Student: The target is a peptidoglycan binding-like domain-containing protein from Entotheonella.

Target sequence: MSPISKKVFGASLIVAGIAGFSGCASKDADILSLERQLAAKQARIEELETLKADMQRVIDLKNADLERQRKGVMQAGHRRGMGYAAECYVRVLSPPTSKTDTKNITWHPVLCHTQTTPEIVRQIQRALKQARYYHAAVDGIYGPQTRRAVKSYQRAKGLAVGGLTFETLKSLGLKSHDQQVVAGTQ

Starting minibinder: STDEELEALDEDLNQMPLTVDDIRPGIAYIEKLLSGELDADDPINRMIVDYLRSPVRFLLRRLGR

Predicted structure:
Amino acid sequence: MSPISKKVFGASLIVAGIAGFSGCASKDADILSLERQLAAKQARIEELETLKADMQRVIDLKNADLERQRKGVMQAGHRRGMGYAAECYVRVLSPPTSKTDTKNITWHPVLCHTQTTPEIVRQIQRALKQARYYHAAVDGIYGPQTRRAVKSYQRAKGLAVGGLTFETLKSLGLKSHDQQVVAGTQ
Amino acid sequence: STDEELEALDEDLNQMPLTVDDIRPGIAYIEKLLSGELDADDPINRMIVDYLRSPVRFLLRRLGR
Repeated sequence: MSPISKKVFGASLIVAGIAGFSGCASKDADILSLERQLAAKQARIEELETLKADMQRVIDLKNADLERQRKGVMQAGHRRGMGYAAECYVRVLSPPTSKTDTKNITWHPVLCHTQTTPEIVRQIQRALKQARYYHAAVDGIYGPQTRRAVKSYQRAKGLAVGGLTFETLKSLGLKSHDQQVVAGTQ
Repeated sequence: STDEELEALDEDLNQMPLTVDDIRPGIAYIEKLLSGELDADDPINRMIVDYLRSPVRFLLRRLGR
């Protein structure tokens, strides 16, 4: 109900603004430009603050999950040494499937760097060599030649390209996501 | 040459496995962008922020937020 006198007030300001041309028009354009810059920077700050808050939430959720696992292990008497694995993921850009698809990012579970033992790499290299994608020594080193062979295999099989995804390990005939493969028990 | 450098960075980021422990240094990085110590409008920093947004959203869903 407050608005009618404010709207009449605003109409008066518009009429006055129209009456004052060159100098006022130039200052109004500069003010509008600065207001757009300010709004853009404010939006950027809000975006970054939201991302930071989300990052903190991820850490808090993981810490709570780890605390539950630690208590569960202690209650069950289960030996945990180096046995529980961090979950790792790789970002994959998928080809657009439609013209409205501006960017399609999917996340695929992979062996963590800490889980990529020379024994597991040798198993991957042997499988890639048998499939004729790897031509160097089976040396257990996840180097450039092994990475290229993995990518070539993934492209040929229509798999997500990049990283040692568990889907790739499964396709190579390795037990991809159970503790035997991830823990390097073979 | 600059386009080649950005493409090489993009490919390197796509090959880096992400874990929750990698998020902690990301908070410090975002704080530097907020304080102005790092230029939030720099194209490299914009690319890095864009790359961080998706995995953070994914991890929130994965962890049952």

All structures and binding changes here are computed predictions, not laboratory measurements.

The first round combines D10E, T19S and R62K. The binder's D10 forms a salt bridge with the target's R91, T19 touches target C88 and hydrogen-bonds to the E87 backbone, and R62 lies against target Y89 and hydrogen-bonds to it. What happens?

Tutor: Predicted affinity rises, and this becomes the template. E10 has no steady partner, while S19 and K62 still touch C88 and Y89 without the hydrogen bonds. These losses don't explain the gain, and no single edit can take the credit.

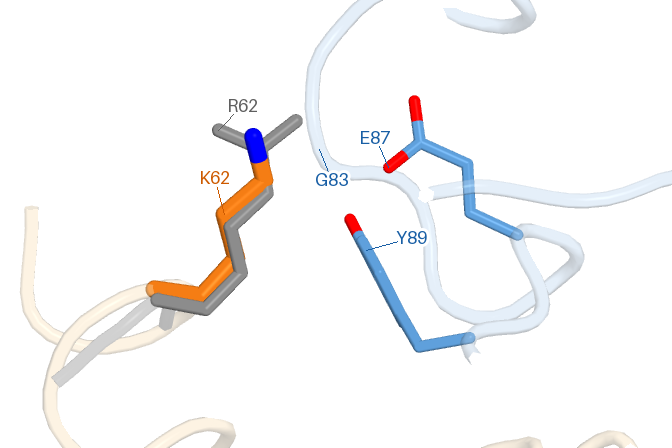
R62K near target G83, E87 and Y89, with the old side chain gray, the new one orange and target residues blue. Each close-up shows one of several predicted models, with close polar atoms joined by dashes; the discussion ignores those that don't recur across predictions.

Student: What about L52P? L52, in the binder's third helix, rests on the target's M55.

Tutor: Predicted affinity falls sharply. P52 has no steady contact, and binder V56 and L59 lose target L51 and V58, though new contacts appear elsewhere. Proline lacks the backbone NH for helical hydrogen bonding, so it probably distorts this helix.

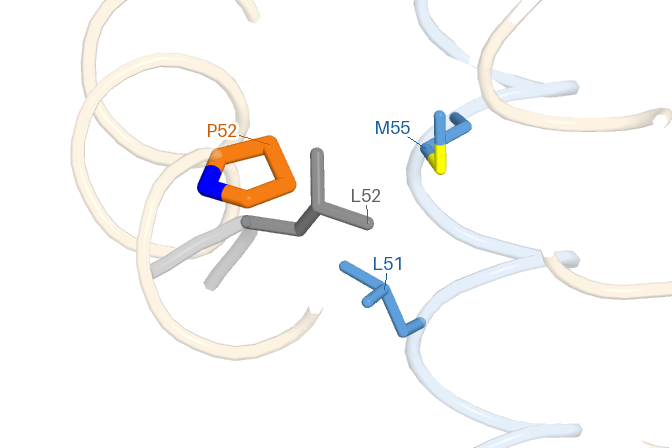
L52P beside target L51 and M55.

Student: Next come S19A, F58Q and L63M. The loop residue S19 touches target C88; in the third helix, F58 sits against target Y89 and W107, and L63 against L61.

Tutor: Together they are expected to reduce affinity greatly. A19 only grazes C88 and Q58 hardly reaches W107, while M63 touches target L61 and K62. Binder Y51 also loses target R91. Losing the aromatic packing is a plausible cause, but this round cannot separate the edits.

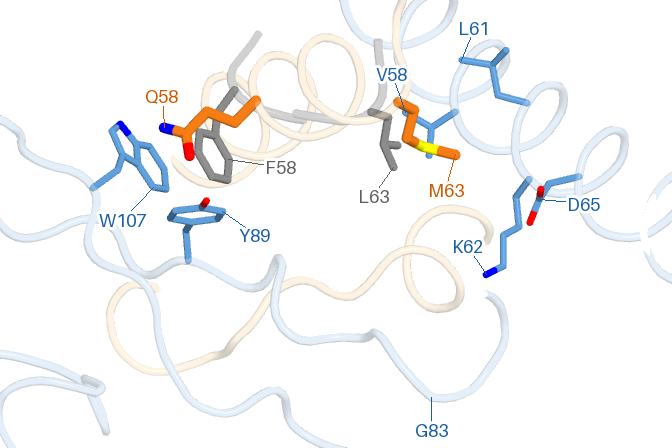
L63M and F58Q among target V58, L61, K62, Y89 and W107.

Student: And M16L, in the binder's first loop, where methionine just brushes target Y89 and V90?

Tutor: Predicted affinity is essentially unchanged, so the template keeps M16. Leucine brushes the same residues, suggesting that neither side chain contributes much.

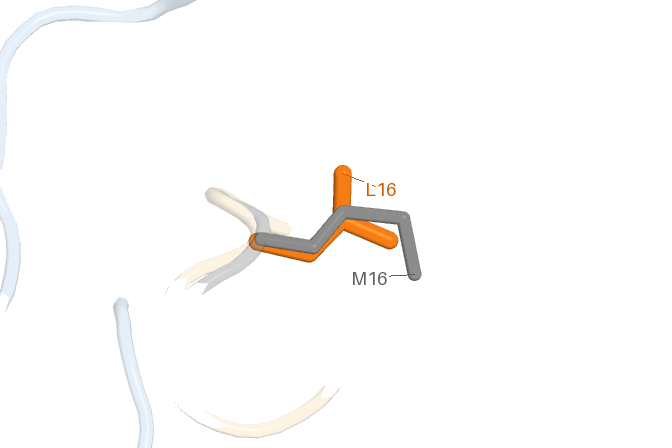
M16L, with no target residue close enough to draw.

Student: In the second helix, I23 touches target M55 and I59. What does I23M do?

Tutor: It is expected to enhance affinity and joins the template. M23 keeps those contacts and adds target V58, while binder I27 picks up Q56. The longer, flexible side chain probably fits this hydrophobic face of the target helix more fully.

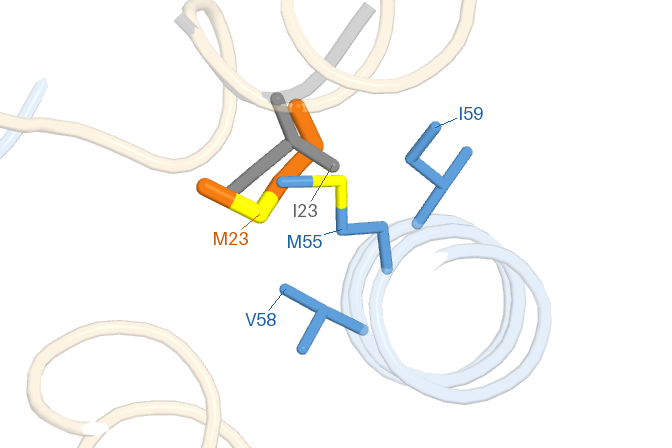
I23M against target M55, V58 and I59.

Student: How does N14R fare? N14, in the first helix, hydrogen-bonds to target R91.

Tutor: Predicted affinity decreases. R14 lies against target L93 instead, and binder Q15 gains G162. Those contacts apparently don't make up for losing the hydrogen bond and bringing a positive charge near R91.

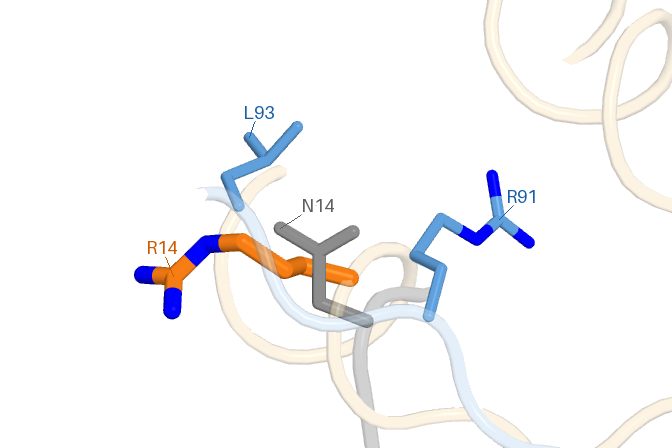
N14R near target R91 and L93.

Student: Now take E11N, P17K and L60A. E11 forms a salt bridge with target K151, P17 rests on target V110, and L60 contacts target D54, R57 and V58.

Tutor: Predicted affinity falls steeply, and the binder has no reliable placement, so new contacts can't be read. The edits remove a charge pair and alter packing at separate sites; any or all could be responsible.

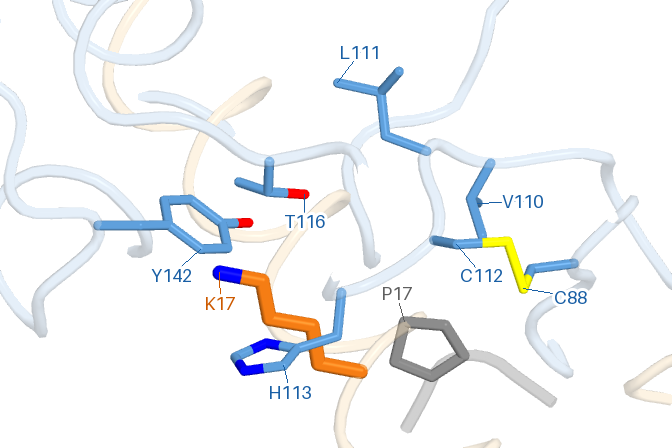
P17K, with the variant overlaid on the template's pose, near target C88, V110, L111 and C112.

Student: What about F58L alone, replacing the ring that meets target Y89 and W107?

Tutor: That is expected to reduce affinity. Leucine still touches both, but binder I30 loses target L51, and new contacts form with target I4 and K7. A flat ring probably suits these aromatic partners better than a smaller, branched side chain.

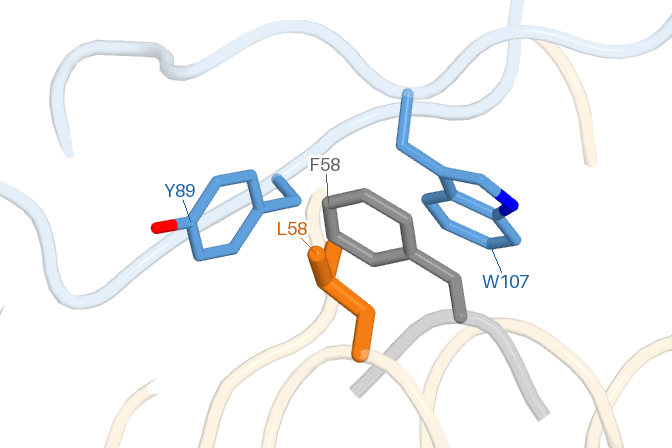
F58L beside target Y89 and W107.

Student: And S19H, where the loop's serine touches target C88?

Tutor: Predicted affinity falls. Histidine touches both C88 and C112, but the neighbouring binder V20 loses target V58. The bulkier residue may nudge the loop out of place, so an added contact need not help.

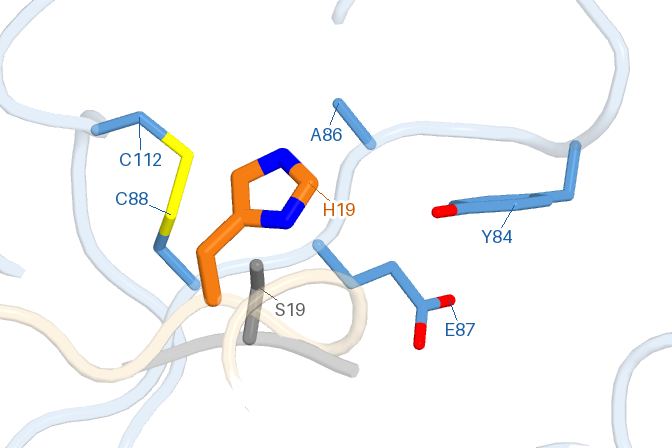
S19H among target Y84, A86, E87, C88 and C112.

Student: The next round is R24P. R24, in the second helix, lies against target I59.

Tutor: There is a large decrease in predicted affinity, with no trustworthy binding arrangement. Proline probably disrupts the helix that presents the binder's M23 and I27, so this says little about the need for arginine itself.

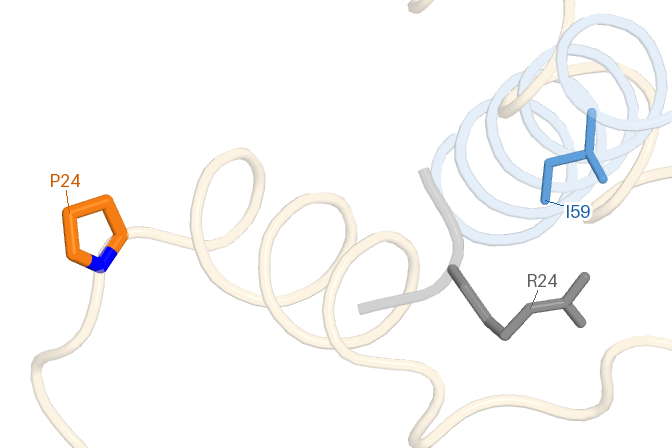
R24P near target I59, with the variant overlaid on the template's pose.

Student: What of I27N? In that same helix, I27 contacts target K52, M55 and Q56.

Tutor: Predicted affinity decreases sharply, and the binder's position is again uncertain. Isoleucine can cover M55 and the carbon stretches of K52 and Q56. Asparagine is polar and less suited to helices, so it likely serves this spot poorly.

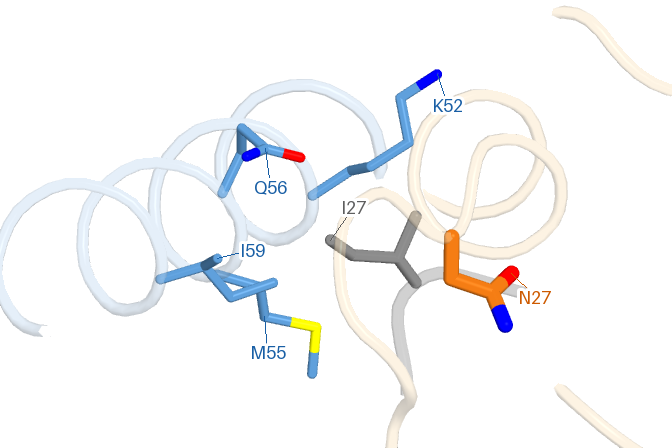
I27N near target K52, M55, Q56 and I59, with the variant overlaid on the template's pose.

Student: How about F58R, putting arginine where phenylalanine touches target Y89 and W107?

Tutor: Predicted affinity falls. The binder shifts, and R58 only skims target E87. The binder's loop loses its P17 and S19 contacts, along with the backbone hydrogen bond between L18 and target Y89. Taken with the leucine result, this suggests that the phenylalanine ring helps seat the binder.

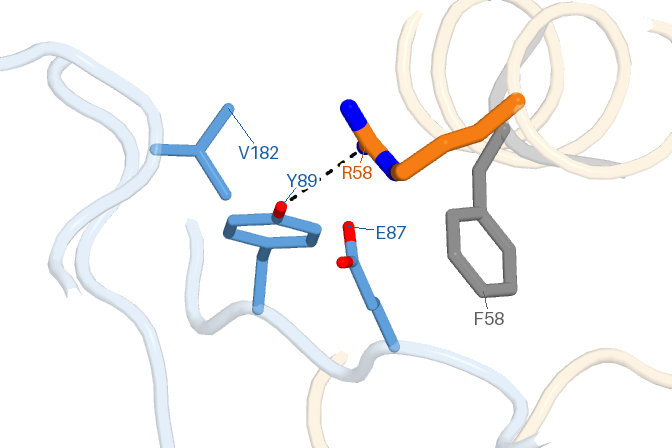
F58R near target E87, Y89 and V182, with the old binder overlaid on the new pose.

Student: And A28R? A28 is in the second helix and has no steady target contact.

Tutor: Predicted affinity stays about level, and the template keeps alanine. Arginine finds no steady partner either, presumably because this position lies outside the interface.

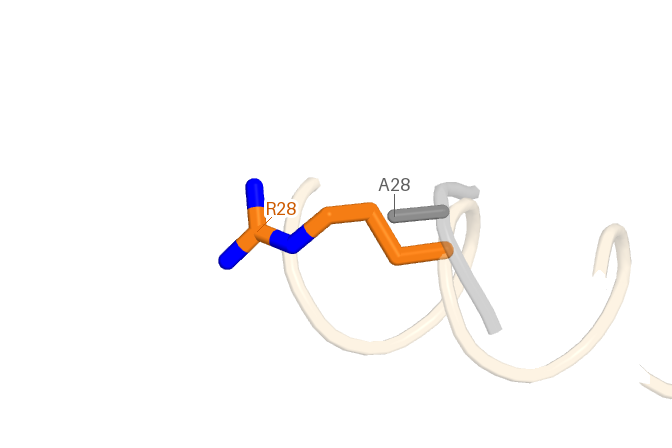
A28R, with no target residue near enough to show.

Student: What happens with S54D? The binder's S54, in the third helix, makes only faint contact with target R91, I105 and W107.

Tutor: Predicted affinity increases, and the edit enters the template. Aspartate settles against those residues and forms salt bridges with target R91 and K103, while binder Q15 gains target K151. The negative charge probably complements this positive patch as serine cannot.

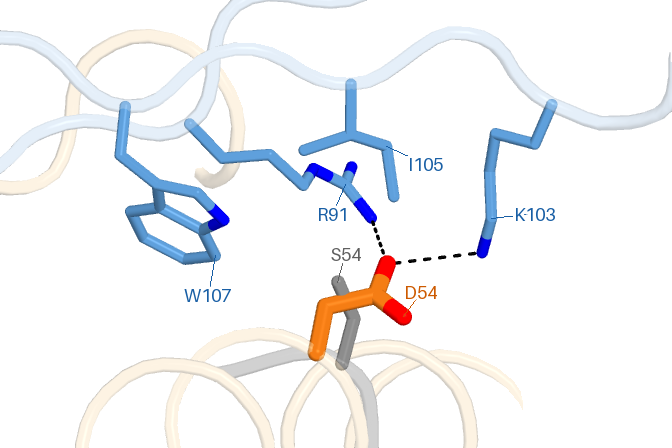
S54D among target R91, K103, I105 and W107.

Student: And D54K, at that same binder position, where aspartate pairs with target R91 and K103 and touches I105 and W107?

Tutor: It is expected to reduce affinity greatly. Lysine keeps only I105, although binder I30 gains target K52. The salt bridges are gone, and repulsion is likely. The order of aspartate, then serine, then lysine fits a preference for negative charge.

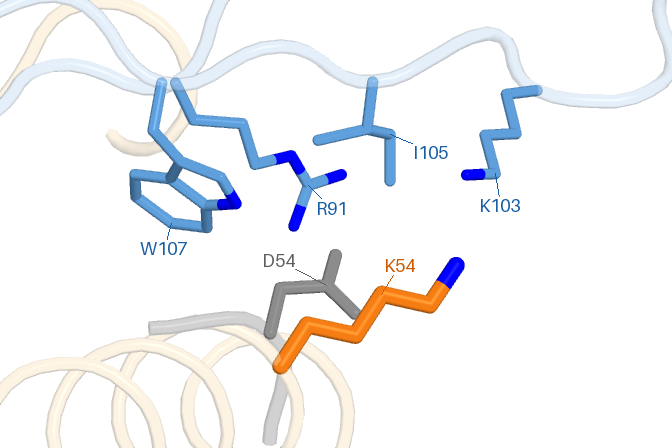
D54K among target R91, K103, I105 and W107.

Student: Which design is best overall, and what does this target want?

Tutor: The best carries D10E, T19S, I23M, S54D and R62K. Its predicted affinity is far above that of the start, and its interface is modelled with confidence.

Final sequence: STDEELEALEEDLNQMPLSVDDMRPGIAYIEKLLSGELDADDPINRMIVDYLRDPVRFLLRKLGR

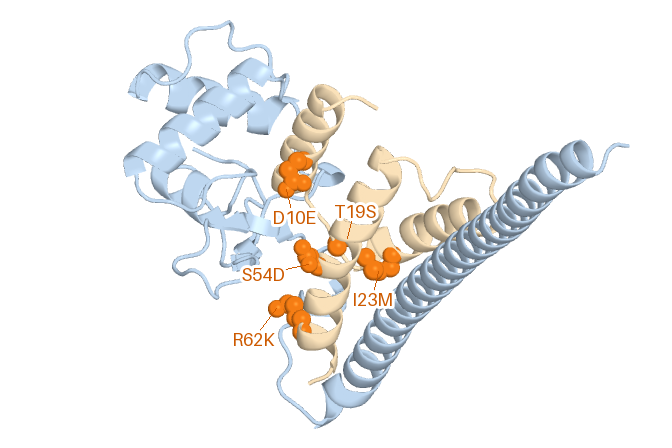
The final complex, with the target pale blue, the binder pale orange and side chains that differ from the start as orange spheres.

Tutor: The predictions favor hydrophobic side chains along the target helix bearing L48, L51, M55, V58 and I59. Methionine is preferred to isoleucine at binder position 23, and isoleucine to asparagine at 27. Binder I30, L34, L52, V56, L59 and L60 complete that surface, though most were never varied alone.

On the target's strands, the predictions favor phenylalanine at binder position 58 against Y89 and W107, aspartate at 54 between R91 and K103, and asparagine over arginine at 14. In the binder's loop, L18 pairs its backbone with target Y89, and serine is preferred to histidine at 19. Positions 16 and 28 tolerate the edits tried.

They disfavor proline at the binder's helical positions 24 and 52, a polar residue at 27, loss of the ring at 58, and positive charge facing the target's R91 and K103.